# Substitutions in a nanobody against a fungal cofilin

A methionine, with its long, flexible, sulfur-containing side chain, sat on a helix of the target, a cofilin from the fungal family Phanerochaetaceae. Cofilins are small actin-binding proteins. The binder was a nanobody, a single antibody domain with three variable loops, CDR1 to CDR3, on a supporting framework.

Target sequence: MSSGVSVADECITVYQELMRRRHKYVVFGLNAQFTEIVVLKKSEEQDYEVFLKEFPPDQCRWAVYDLEYSTDDGGKRNKVVFVYWSPGNSSVKQRMVYSASSNTFKARLGVALEVQGNDEDDLEFVNGESPCLPTYDKI

Starting nanobody: QVQLQESGGGLVQAGGSLRLSCAVSGITISNNHLYWYRQAPGKQRELVAIIFRSGLALYADSAKGRFTISRDNTKNTVYLQMDNLKPEDTAVYYCNAAVGSEDYWGQGTQVTVSS

Residues are numbered sequentially along each chain, not by an antibody scheme. All structures were computed, and so was every verdict on whether a substitution strengthened, weakened or maintained binding.

That methionine was the target's Met96, in a helical patch with Val92, Lys93, Val97 and Ala100. The site also took in the target's N-terminal segment and a loop running from Gln33 to Thr35. Each design was compared with the parent sequence, meaning the best design up to that point.

## Tyr35Gln

The nanobody's Tyr35, in CDR1, lay against the target's Lys93. With glutamine there, the design ranked lower than the parent sequence. The complex could not be modelled with confidence, so no new contacts could be read. An aromatic ring offers a broad surface for the hydrocarbon stem of a lysine, which a slender, polar glutamine probably could not replace.

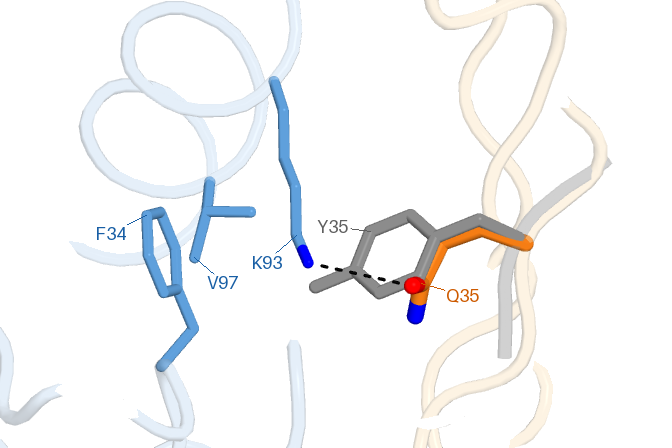
Tyr35Gln is shown near the target's Phe34, Lys93 and Val97, with the old side chain gray, the new one orange and target residues blue. Each close-up shows one of several predicted models, with close polar atoms joined by dashes; a bond that most other predictions lack is treated as absent in the text.

## Tyr59Val

Tyr59, in CDR2, only grazed the target's Met96. Replacing it with valine left the ranking about level, and the parent sequence was kept. Valine grazed Met96 too, while the nanobody's Leu56 lost contact with the target's Ser3. The ring apparently contributed little to the interface.

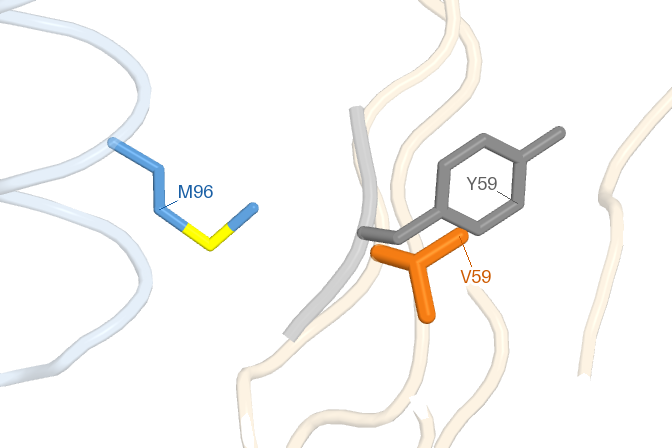
Tyr59Val is shown with the target's Met96.

## Gly100Ala

In CDR3, the backbone of Gly100 formed a hydrogen bond with the target's Gln33. The alanine design scored below the parent sequence and yielded no reliable arrangement of the two proteins. Glycine can adopt backbone angles and fit spaces that other residues cannot, so even an added methyl group may have disturbed this bond.

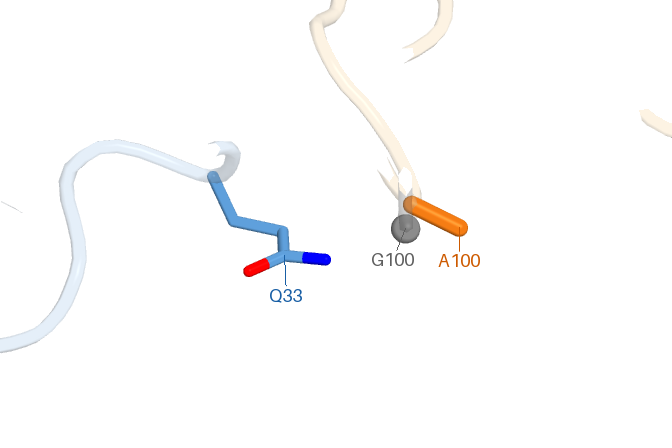
Gly100Ala is shown with the target's Gln33.

## His33Asn

The nanobody's His33, in CDR1, hydrogen-bonded to the backbone of the target's Phe34 and rested against Phe34 and Thr35. Asparagine ranked higher, and this design became the parent sequence.

Asn33 bonded to the backbone of both Gln33 and Phe34 in the target. Its compact amide can donate and accept hydrogen bonds, which plausibly suited the loop's exposed backbone better than a ring did. CDR2 contacts shifted as well. Phe52 left the target's Ala100 and gained Gly4 and Val5, Leu58 reached Ala100, and Arg53 lost its hydrogen bond and packing with Gly4.

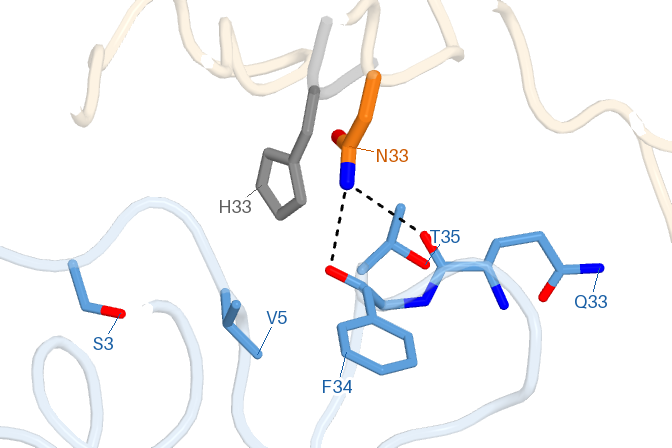
His33Asn is shown with the target's Ser3, Val5, Gln33, Phe34 and Thr35.

## Leu58Trp

Leu58, in CDR2, sat against Met96 and Ala100 on the target's helix. Tryptophan in its place scored far below the parent sequence. No dependable model of the complex emerged. Both residues are hydrophobic, so the likely trouble was shape: a large, rigid double ring may not have fitted where leucine did.

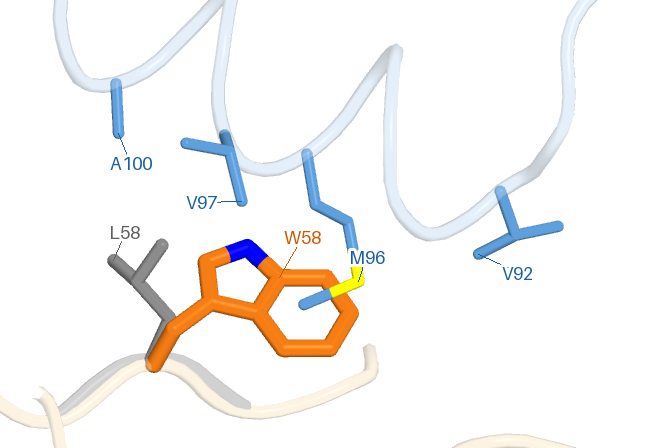
Leu58Trp is laid onto the parent sequence's pose, beside the target's Val92, Met96, Val97 and Ala100.

## Leu56Ile

The nanobody's Leu56 touched Ser3 and Gly4 near the target's N-terminus. Its isomer isoleucine was expected neither to help nor to hurt, and it was not adopted. Ile56 touched the same residues, suggesting that this contact was indifferent to where the side chain branched.

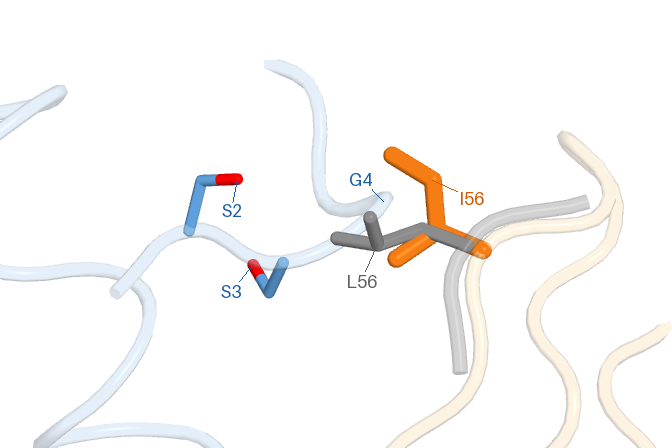
Leu56Ile is shown with the target's Ser2, Ser3 and Gly4.

## Leu58Glu

Here Leu58, the nanobody's contact with the target's Met96 and Ala100, became glutamate. The design ranked far lower, and its placement on the target was uncertain. Pressing a charge against nonpolar residues costs it favorable interactions with water. Taken with the tryptophan result, this suggested that the position needed both nonpolar character and moderate size.

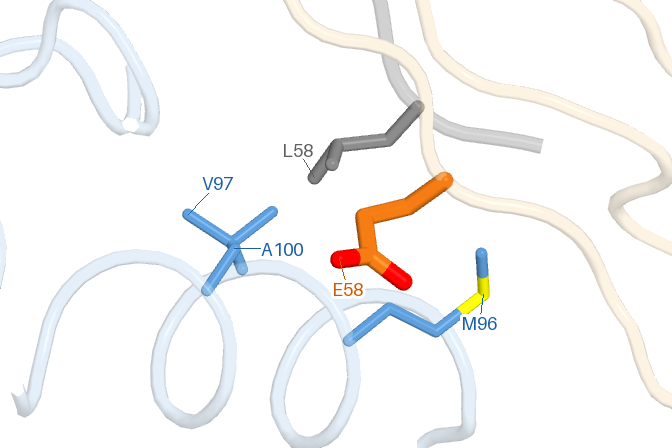
Leu58Glu is shown with the target's Met96, Val97 and Ala100.

## Ala57Pro

Ala57, in CDR2, made no consistent contact with the target. The proline design scored above the parent sequence and replaced it, so Pro57 was carried forward with Asn33.

Proline made no consistent contact either, but neighboring Leu58 gained the target's Val97, while Leu56 lost Ser3. Because its ring restricts the backbone, proline may have held CDR2 in a shape that presented Leu58 well to the helix. The contacts alone could not establish this.

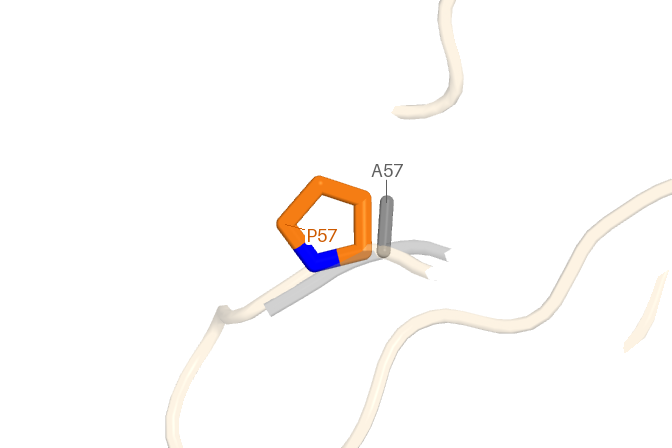
Ala57Pro is shown with no target residue close enough to be drawn.

## Tyr59Trp

The nanobody's Tyr59 still only skimmed the target's Met96. Enlarging it to tryptophan was expected to hurt. Trp59 skimmed Met96 in the same way, so the contacts did not explain the drop. Since the smaller valine had been tolerated earlier, the extra bulk may have been awkward for the nanobody itself.

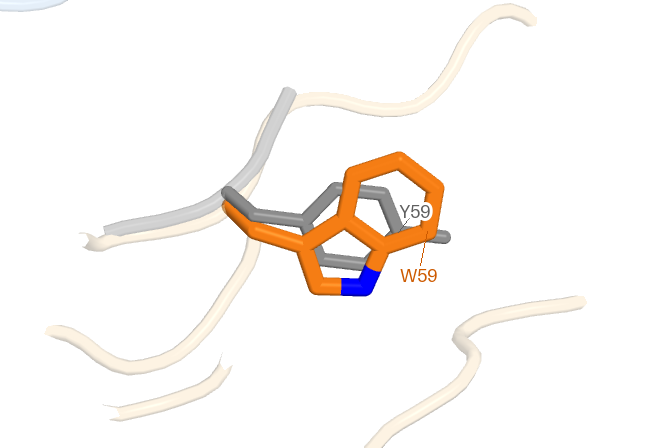
Tyr59Trp is shown with no target residue near enough to appear.

## Ser54Ala

In this parent sequence, Ser54 of CDR2 made only glancing contact with the target's Gly4. Alanine, which lacks serine's hydroxyl, ranked lower. Ala54 brushed Ser2 and Gly4, the nanobody's Leu56 traded Gly4 for Ser3, and Leu58 lost Val97. Ser54 had bonded to the target's backbone in the starting design, so a polar group may have been useful here, although the immediate parent showed no such bond.

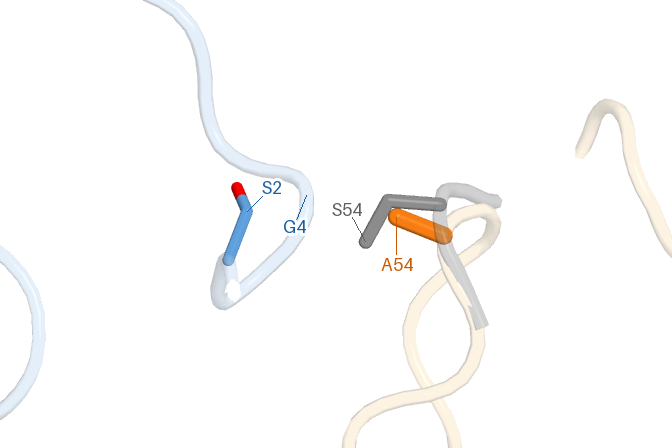
Ser54Ala is shown with the target's Ser2 and Gly4.

## Phe52Leu

Phe52, in CDR2, lay across the target's Ser3, Gly4, Val5 and Val97. With leucine, the design ranked higher and became the new parent sequence, keeping Asn33 and Pro57.

Leu52 retained only the Gly4 contact, and Leu56 lost its own contact with Gly4. However, the framework's Leu47 now met the target's Val92, and Ile50 in CDR2 met Met96. A smaller side chain may have let the nanobody settle better against the helix. A residue that touches more of the target is not necessarily the better choice.

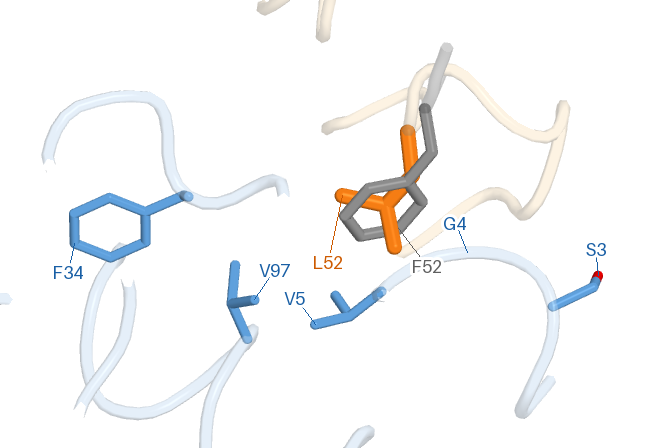
Phe52Leu is shown with the target's Ser3, Gly4, Val5, Phe34 and Val97.

## Ser54Asn

By now the nanobody's Ser54 hydrogen-bonded to the backbone of the target's Ser3 and Gly4, and it also leaned on Ser3. Asparagine scored about the same, so serine stayed. Asn54 kept only the Gly4 bond, while Leu52 gained contact with Val5. Together with the alanine result, this fitted a preference for a small side chain capable of hydrogen bonding.

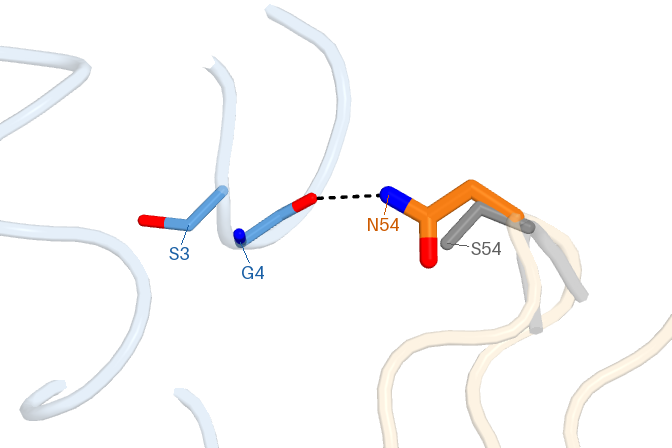
Ser54Asn is shown with the target's Ser3 and Gly4.

## Asn33Ser

The nanobody's Asn33 formed hydrogen bonds to the backbone of the target's Gln33 and Phe34. Substituting serine was expected to hurt greatly. The prediction gave no trustworthy complex. Serine is polar too, but its short side chain probably could not reach the backbone groups that asparagine, and in part histidine, had engaged.

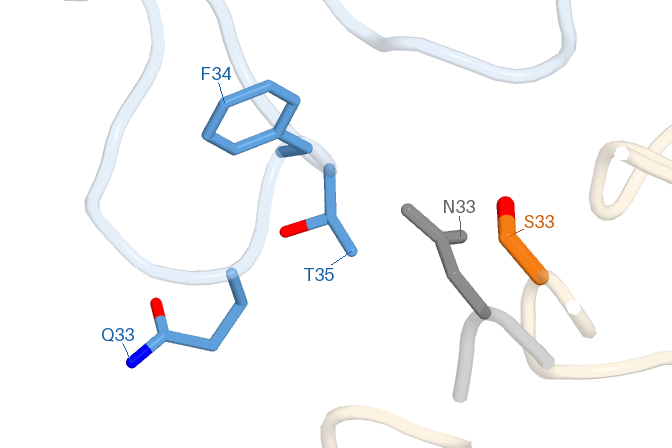
Asn33Ser is shown with the target's Gln33, Phe34 and Thr35.

## Asn33Ile

The same Asn33, bonded to the backbone of the target's loop, was next changed to isoleucine. This design scored far below the parent sequence, again without a convincing docked structure. Isoleucine is close to asparagine in size, but its side chain cannot form hydrogen bonds. Across the residues tried, the position seemed to need both polarity and sufficient reach.

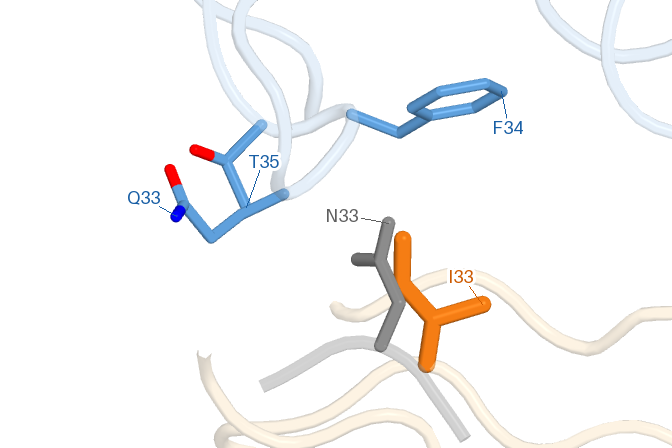
Asn33Ile is shown beside the target's Gln33, Phe34 and Thr35.

## Tyr35Val

The nanobody's Tyr35 still rested against the target's Lys93. A valine there ranked far lower. Val35 hardly reached the lysine, Leu47 lost the target's Val92, and Leu52 lost Gly4, so the disruption spread beyond the substituted position. Neither polar glutamine nor nonpolar valine had replaced tyrosine, which pointed to the ring's length and flat surface as the likely assets.

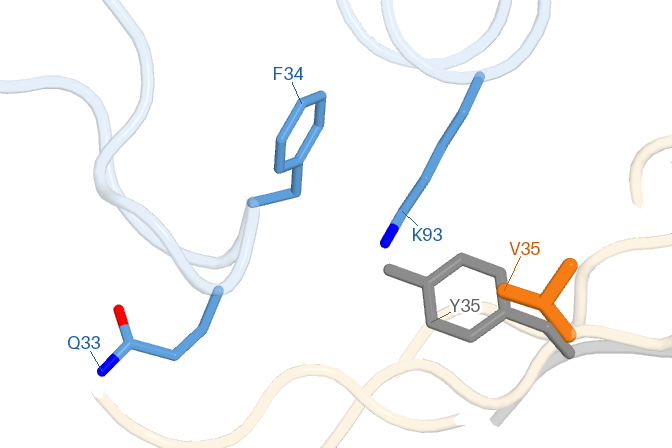
Tyr35Val is shown with the target's Gln33, Phe34 and Lys93.

## Ile50Thr

Ile50, in CDR2, nestled against the target's Met96. The threonine design scored below the parent sequence. Thr50 made only faint contact with Met96, and Leu47 lost Val92, although Leu56 regained Gly4. Threonine branches like isoleucine but is shorter and more polar, so it probably covered the methionine less well.

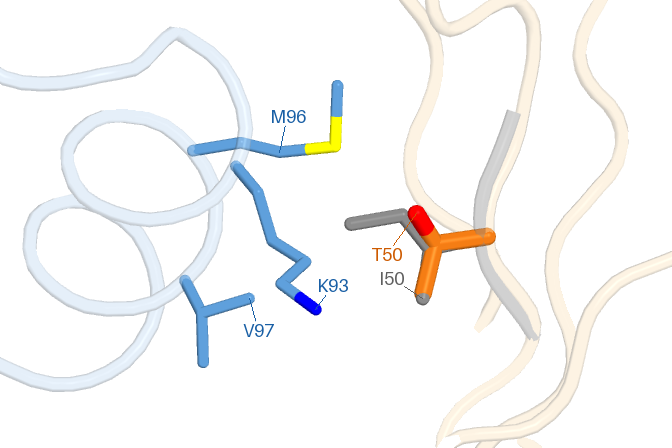
Ile50Thr is shown with the target's Lys93, Met96 and Val97.

## Ala98Gly

Ala98, in CDR3, had marginal contact with the target's Gln33. Changing it to glycine made little difference to the ranking, and the parent sequence stood. Gly98 was equally marginal to Gln33, suggesting that the methyl group did little at the interface.

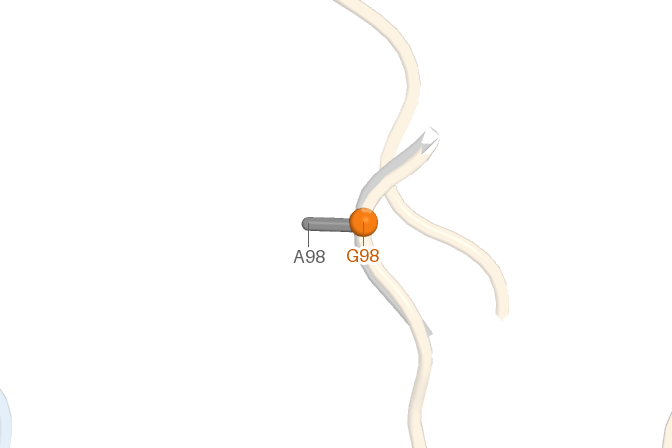
Ala98Gly is shown with no target residue within drawing range.

## His33Asn/Phe52Leu/Ala57Pro

The best design overall carried His33Asn/Phe52Leu/Ala57Pro and ranked far higher than the starting nanobody. Its interface was predicted with moderate confidence, and whether it really binds is unknown.

Final nanobody: QVQLQESGGGLVQAGGSLRLSCAVSGITISNNNLYWYRQAPGKQRELVAIILRSGLPLYADSAKGRFTISRDNTKNTVYLQMDNLKPEDTAVYYCNAAVGSEDYWGQGTQVTVSS

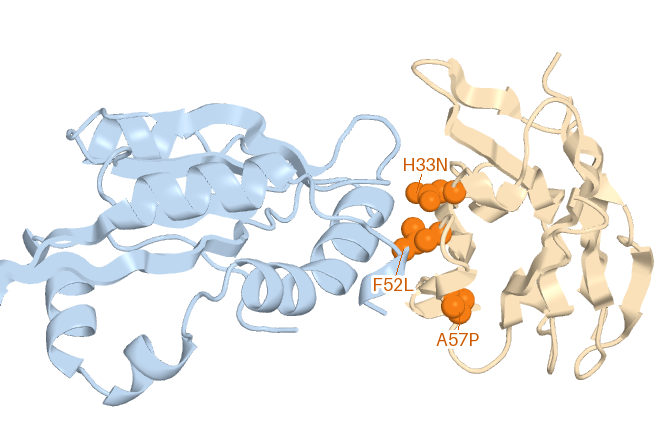
The whole final complex is shown with the target pale blue, the nanobody pale orange and the side chains that differ from the start as orange spheres.

## What this target wants from a binder

On the target's helix, the predictions favored medium-sized aliphatic side chains around Met96. The nanobody's Ile50 lay against it, and Leu58 covered it along with Val97 and Ala100. Leu47, never varied, spanned Val92, Lys93 and Met96, while Tyr35 supplied an aromatic surface for Lys93. Bulk or negative charge at position 58, threonine at 50 and smaller, nonaromatic residues at 35 were all expected to hurt.

At the target's Gln33 to Thr35 loop, the predictions favored hydrogen bonds, from the amide of the nanobody's Asn33 and the backbone of Gly100, with Arg53 resting on Thr35. Shorter or nonpolar side chains at position 33 and alanine at 100 were disfavored.

Near the target's N-terminus, the models preferred leucine over phenylalanine at nanobody position 52, and serine or asparagine over alanine at 54. Proline at 57 was favored despite making no steady contact, perhaps by shaping CDR2. Positions 56, 59 and 98 tolerated isoleucine, valine and glycine respectively, but the predictions argued against enlarging position 59 to tryptophan.